The target was a TIGR01244 family phosphatase from Thiopseudomonas alkaliphila, possibly a single domain of it: MDIKKISDSFSVVAQLQASDLEAVKAAGFKTLINNRPDAEDEGQPLNDDIAKKAAELDLVFYYLPVISGQVTDEAAAEFEKILAKVEAPVLAFCRSGNRCLCLWSLVNASQNKKPFAELQATAQQAGFDLTNLQARIEQRAGHA

The starting binder was a nanobody of 112 residues: EVQLVESGGGLVQAGGSLRLSCVASGIDIGKDFIAWYRQPPGNERDWVATIAQKIIFYADSVKGRFTVSRDNAKNTLYLQMNSLEPEDTATYYCWDEDDNIWGQGTLVTVSS

The site lay mostly on target loops, including the acidic Glu40 to Glu42, the stretch from Ile67 to Gln70, Arg95, and Gly127 to Asp129. Asn98, Arg99 and Asn132 were on helices. Residues are numbered sequentially along each chain, not by an antibody scheme.

All structures and binding outcomes here were computed, not measured. Each trial altered the best design so far, called the baseline, and was compared with it.

## Trial 1: positions 50, 97 and 100

The binder received tyrosine in place of Thr50, phenylalanine in place of Glu97 and histidine in place of Asn100. The short version: likely much worse binding.

Thr50, in CDR2, had hydrogen-bonded to the target's Ser68 backbone. In CDR3, Glu97 had formed salt bridges with target Arg95 and Arg99, and Asn100 had bonded to target Asp129. Phenylalanine cannot pair with a charge, but the variant could not be placed reliably, and no single substitution could be blamed.

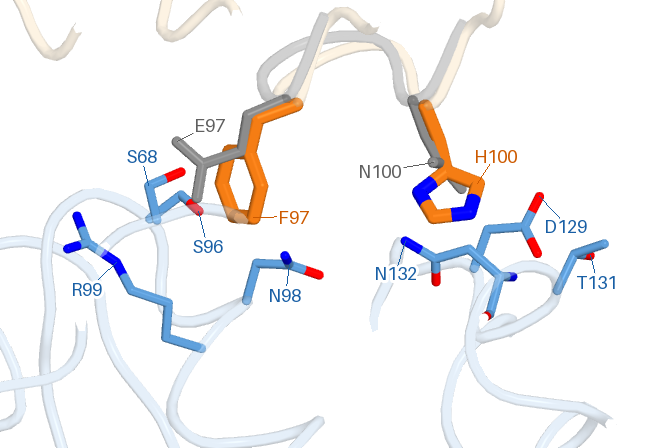
Phe97 and His100 near target Ser68, Arg99 and Asp129, with the variant laid onto the earlier pose (old side chains gray, new ones orange, target residues blue). The close-ups each come from a single predicted structure, whose polar contacts are dashed; the text goes by what most predictions agree on, which may be fewer bonds.

## Trial 2: positions 50, 57 and 100

This trial put asparagine in place of Thr50, tryptophan in place of Phe57 and arginine in place of Asn100. The variant was dropped, being predicted to bind far worse.

Phe57, in CDR2, had rested against target Pro37 and Ile67. Again no dependable binding geometry emerged. Both trials had replaced Thr50 and Asn100, without isolating either.

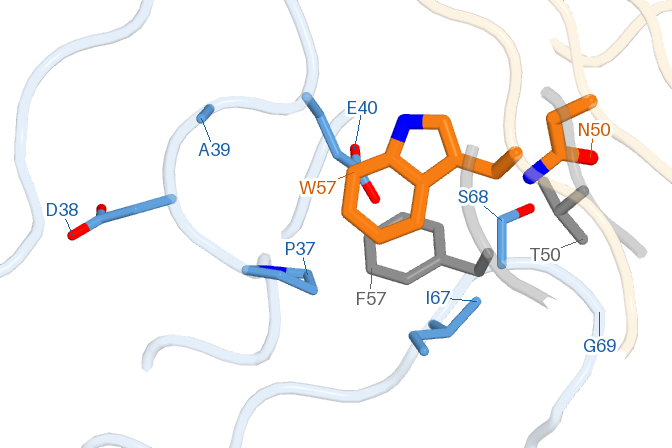
The binder's Trp57 and Asn50 near target Pro37, Ile67 and Ser68.

## Trial 3: position 33

With leucine in place of Phe33, in CDR1, the variant was predicted to be a far better binder and became the baseline.

Phenylalanine had lain against target Glu40, Asp41, Ser68 and Arg95; leucine touched only Ser68 and Arg95. The binder's Gln53 backbone gained a hydrogen bond to target Asp41, while its Glu97 lost the salt bridge to target Arg95. Removing a nonpolar ring from beside the acids may have helped, though the contacts did not explain so large a gain.

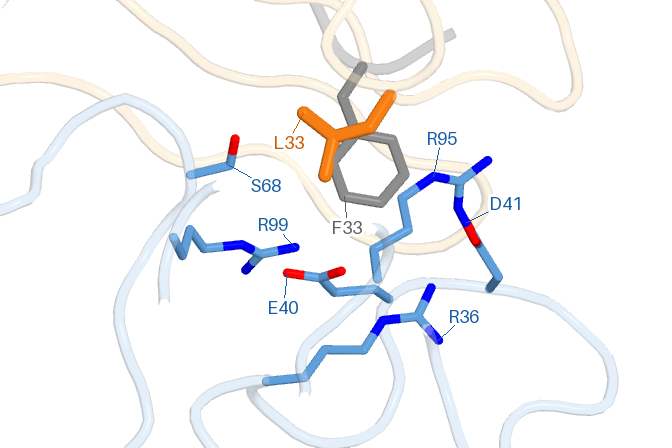
The binder's Leu33, replacing phenylalanine, among target Glu40, Asp41, Ser68 and Arg95.

## Trial 4: position 33

Tyrosine in place of Leu33 gave likely no change in binding, so leucine stayed.

The ring restored packing on target Glu40 and Asp41, and the tyrosine hydrogen-bonded to both and to target Arg36. An aromatic residue thus appeared acceptable here when it carried a hydroxyl for its polar neighbours, although the added bonds brought no net advantage.

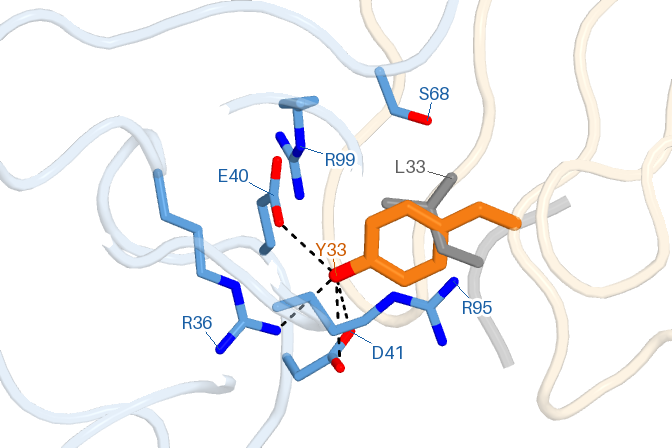
The binder's Tyr33, replacing leucine, near target Arg36, Glu40 and Asp41.

## Trial 5: position 33

The variant with valine in place of Leu33 was set aside, with weaker binding predicted.

Valine kept the contact with target Arg95 but no longer reached target Ser68. Being shorter and branched next to the backbone, it probably filled the space less well.

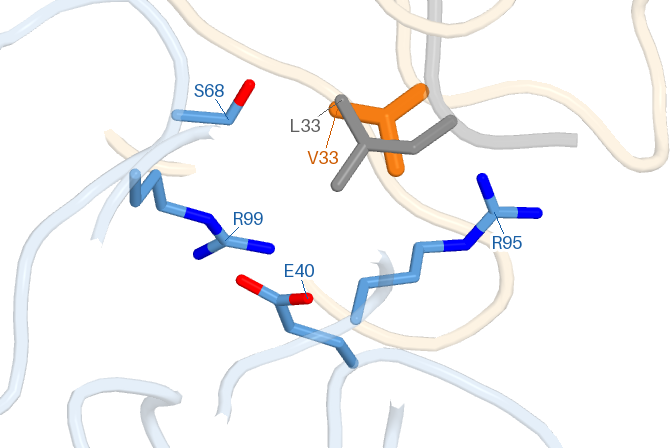
The binder's Val33, replacing leucine, near target Ser68 and Arg95.

## Trial 6: position 54

Alanine in place of Lys54, in CDR2, made a poorer predicted binder than the baseline.

The backbone hydrogen bond to target Glu40 survived, but packing along target Glu40, Asp41 and Glu42 vanished. A methyl group was apparently too small to cover this loop. The substitution also removed a positive charge, so size and charge were not separated.

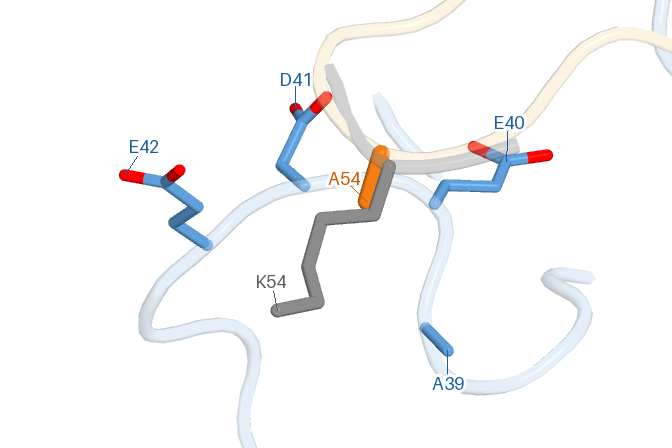
The binder's Ala54, replacing lysine, beside target Glu40, Asp41 and Glu42.

## Trial 7: position 55

For histidine in place of Ile55, also in CDR2, the result was likely worse binding.

Isoleucine had packed against target Glu40, whereas histidine only grazed Ala39 and Glu40 of that loop. The polar ring seemed to give up a contact without supplying another.

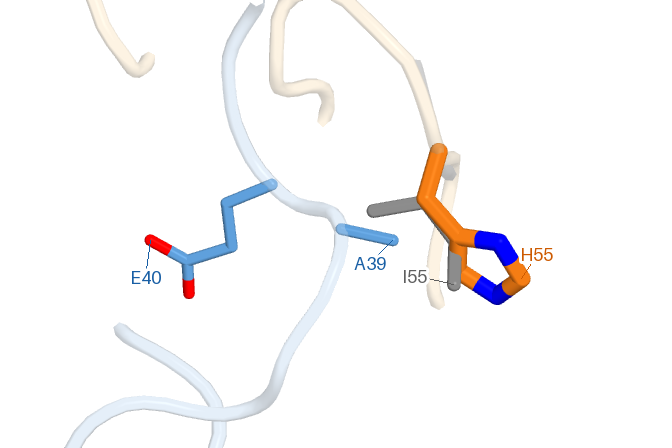
The binder's His55, replacing isoleucine, near target Ala39 and Glu40.

## Trial 8: position 57

The variant with tyrosine in place of Phe57 was predicted to bind better and was kept as the baseline.

Both rings lay against target Ile67, and the hydroxyl found no hydrogen-bond partner on the target. Farther away, the binder's Trp95 and Glu97 came into contact with target Asn98. A small shift in the pose may have been responsible, since the local contacts offered no explanation.

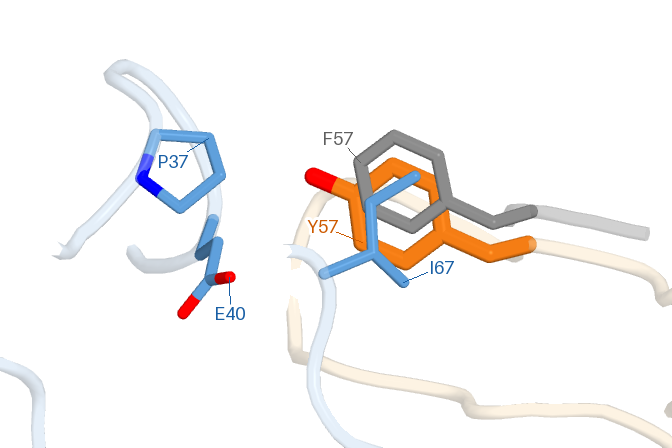
The binder's Tyr57, replacing phenylalanine, near target Pro37, Glu40 and Ile67.

## Trial 9: position 55

With arginine in place of Ile55, the variant was predicted to bind about as well as the baseline, which kept isoleucine.

Arginine surrendered the packing on target Glu40 but lay against target Ala39 and hydrogen-bonded to the backbone of target Asp38 and Ala39. Unlike histidine, it seemed to repay what it lost.

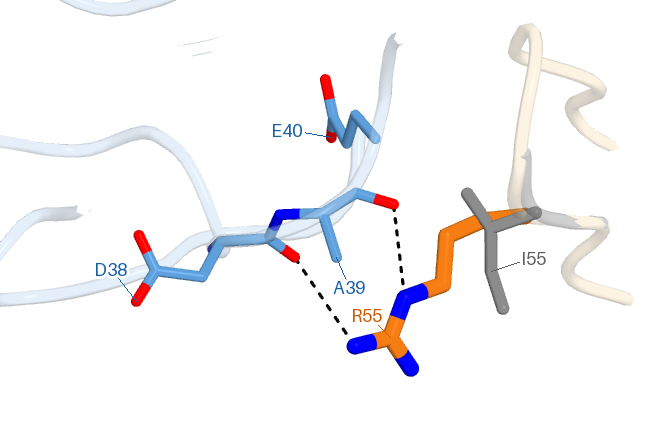
The binder's Arg55, replacing isoleucine, beside target Asp38, Ala39 and Glu40.

## Trial 10: positions 33, 54 and 100

This trial combined tyrosine in place of Leu33, leucine in place of Lys54 and tyrosine in place of Asn100. Binding was likely better, and all three passed into the baseline.

Tyr33 again bonded to target Arg36, Glu40 and Asp41. Leu54 preserved lysine's contacts with the acidic loop, suggesting that these needed bulk more than charge. Asn100 had by now only brushed the target, but Tyr100 packed on target Asn98, Phe128 and Asp129 and hydrogen-bonded to that asparagine. The binder's framework Tyr37 also regained its bond to the target's Gly69 backbone. Tyr33 alone had been neutral earlier, but this trial could not apportion the credit.

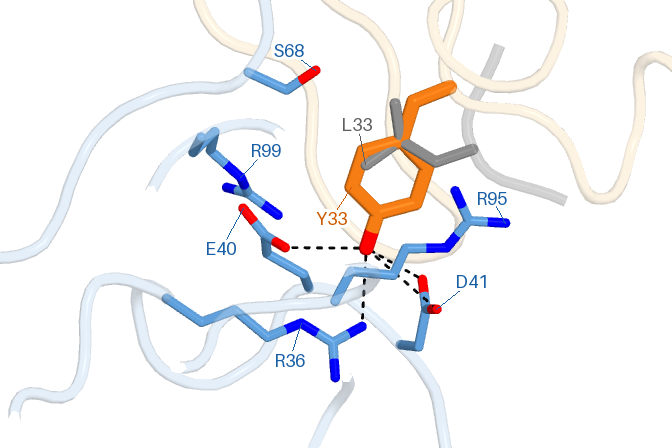
The binder's Tyr33, replacing leucine, among target Arg36, Glu40, Asp41 and Arg95.

## Trial 11: position 100

The variant with methionine in place of Tyr100 was predicted to bind less well and was discarded.

Methionine still touched target Phe128 and Asp129 but lost both the packing and the hydrogen bond at target Asn98. This single substitution suggested that tyrosine's reach to that asparagine contributed to the interface.

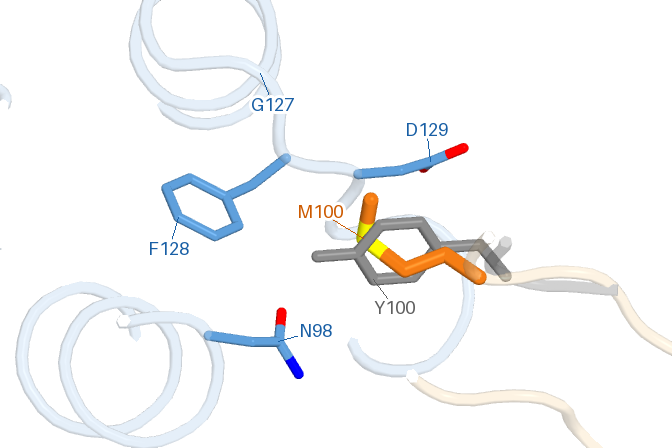
The binder's Met100, replacing tyrosine, near target Asn98, Phe128 and Asp129.

## Trial 12: position 98

Serine in place of Asp98, in the binder's CDR3, left predicted binding level with the baseline, and aspartate was retained.

The salt bridge to target Arg95 was lost, as serine scarcely reached it. However, the binder's Asp32 formed a salt bridge with the same arginine, plausibly compensating.

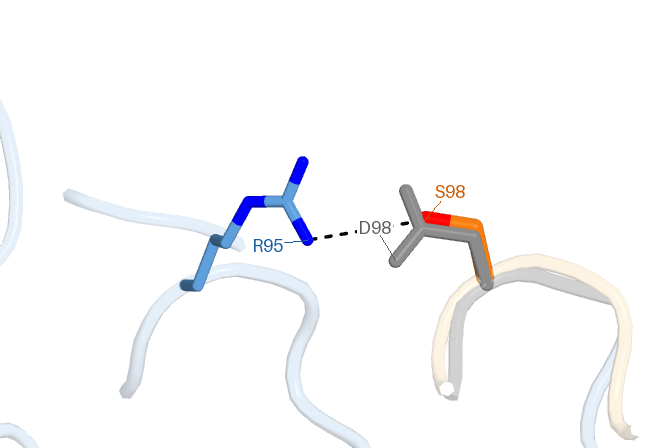
The binder's Ser98, replacing aspartate, near target Arg95.

## Trial 13: position 33

For valine in place of Tyr33, the verdict was likely much worse binding.

The hydrogen bonds to target Arg36, Glu40 and Asp41 disappeared, leaving only packing on target Arg95. The binder's Glu97 also lost its bonds to target Arg95 and Asn98 and paired with target Arg99 instead. As in trial 5, valine appeared too short.

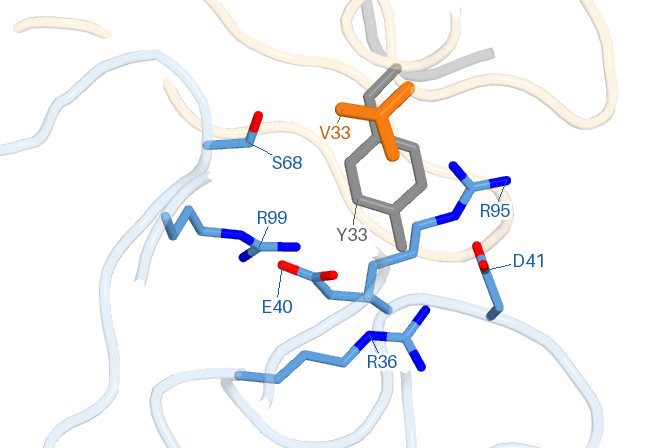
The binder's Val33, replacing tyrosine, near target Arg36, Glu40, Asp41 and Arg95.

## Trial 14: positions 55, 95 and 100

The binder received alanine in place of Ile55, arginine in place of Trp95 and aspartate in place of Tyr100. The variant was dropped, with far weaker binding predicted.

Ala55 lost the packing on target Glu40. Binder position 95, in CDR3, made only marginal contact before and after. Asp100 gave up tyrosine's contacts and set a negative charge near target Asp129. Repulsion was a plausible contributor, though its effect was not isolated.

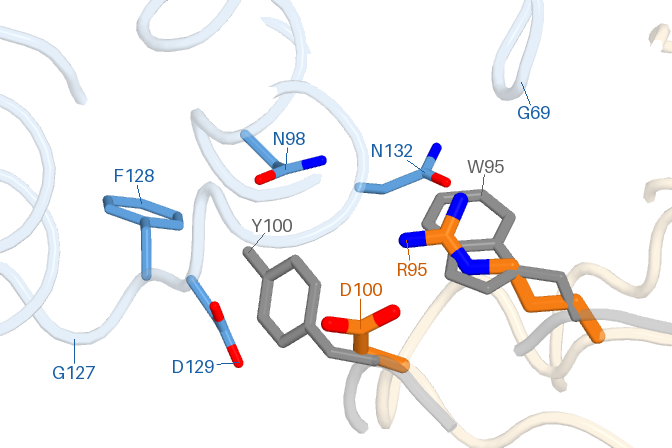
The binder's Asp100 and Arg95 near target Gly69, Asn98, Asp129 and Asn132.

## Trial 15: position 33

Isoleucine in place of Tyr33 made a much poorer predicted binder than the baseline.

Isoleucine touched target Ser68 and Arg95 but could not replace tyrosine's hydrogen bonds, and the binder's Glu97 switched partners as it had with valine. Leucine had touched the same residues and matched tyrosine on an earlier baseline, so the contacts alone were no explanation. Branching next to the backbone, shared by isoleucine and valine, may have fitted poorly.

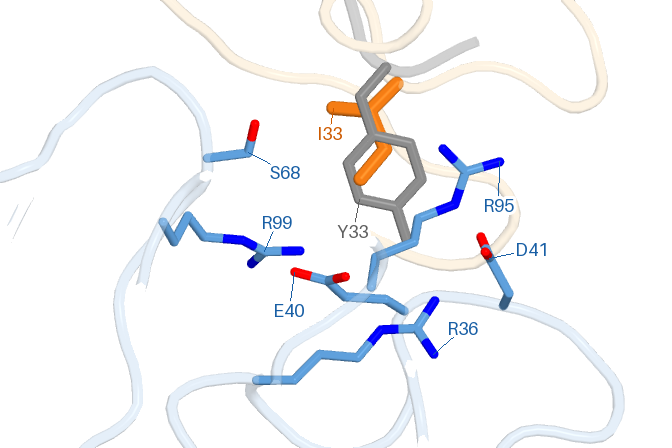
The binder's Ile33, replacing tyrosine, near target Glu40, Asp41, Ser68 and Arg95.

## Trial 16: positions 33, 50 and 100

This trial put tryptophan in place of Tyr33, glutamine in place of Thr50 and tryptophan in place of Tyr100. Binding was likely worse.

Trp33 packed broadly and bonded to target Asp41, but not to target Arg36 or Glu40. Gln50 bonded to target Ser68, though no longer through the serine's backbone. Trp100 lost the hydrogen bond to target Asn98 and the contact with target Phe128. The binder's Tyr37 also left target Gly69. Together, the larger side chains may have disturbed the fit.

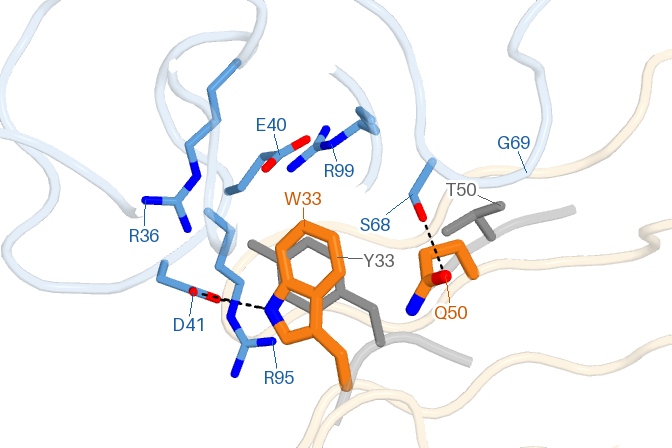
The binder's Trp33 and Gln50 near target Asp41, Ser68, Gly69 and Arg95.

## Trial 17: position 57

The variant with isoleucine in place of Tyr57 was predicted to bind more weakly and was not kept.

Both side chains packed on target Ile67, so the contacts did not account for the loss. A flat ring may simply have covered this surface better.

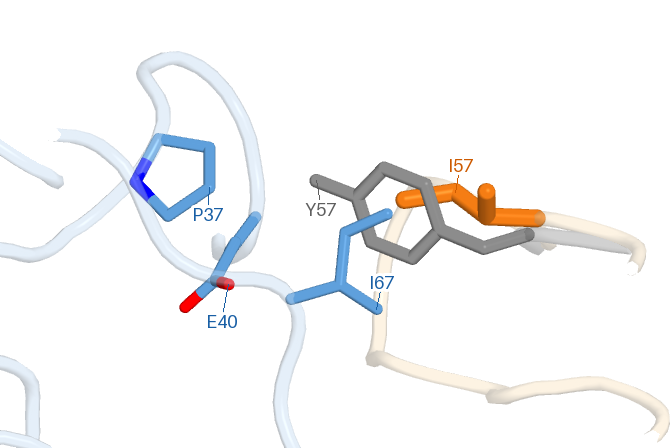
The binder's Ile57, replacing tyrosine, near target Pro37, Glu40 and Ile67.

## The resulting design

The best design was that of trial 10, with tyrosine in place of Phe33, Phe57 and Asn100, and leucine in place of Lys54. Its interface was modelled with confidence, and it was predicted to bind far better than the starting nanobody: EVQLVESGGGLVQAGGSLRLSCVASGIDIGKDYIAWYRQPPGNERDWVATIAQLIIYYADSVKGRFTVSRDNAKNTLYLQMNSLEPEDTATYYCWDEDDYIWGQGTLVTVSS

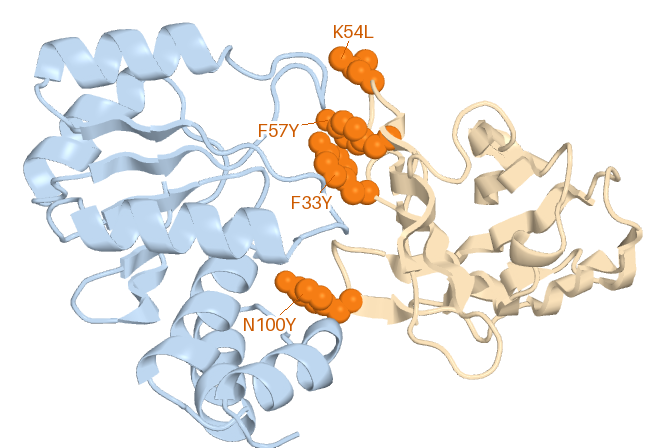
The whole final complex, with the target pale blue, the binder pale orange and the side chains that differ from the start as orange spheres.

## What the target favored

At binder position 33, the predictions favored tyrosine, bonding to target Arg36, Glu40 and Asp41, or leucine, which did as well on an earlier baseline. Along the target's acidic loop, they favored a sizeable side chain at binder position 54, either leucine or lysine, and isoleucine or arginine at 55. Tyrosine was preferred at binder position 57, against target Ile67, and at 100, against target Asn98, Phe128 and Asp129.

The binder's Tyr37, Trp47 and Thr50 held the target loop around Ser68 and Gly69, and its Glu97 paired with target Arg95. None was tested alone, though every variant replacing Thr50 or Glu97 was predicted to bind worse. The binder's Asp98 appeared replaceable.

The predictions argued against phenylalanine, valine or isoleucine at binder position 33, alanine at 54, histidine at 55, isoleucine at 57 and methionine at 100. Less certainly, they disfavored an acidic side chain beside target Asp129.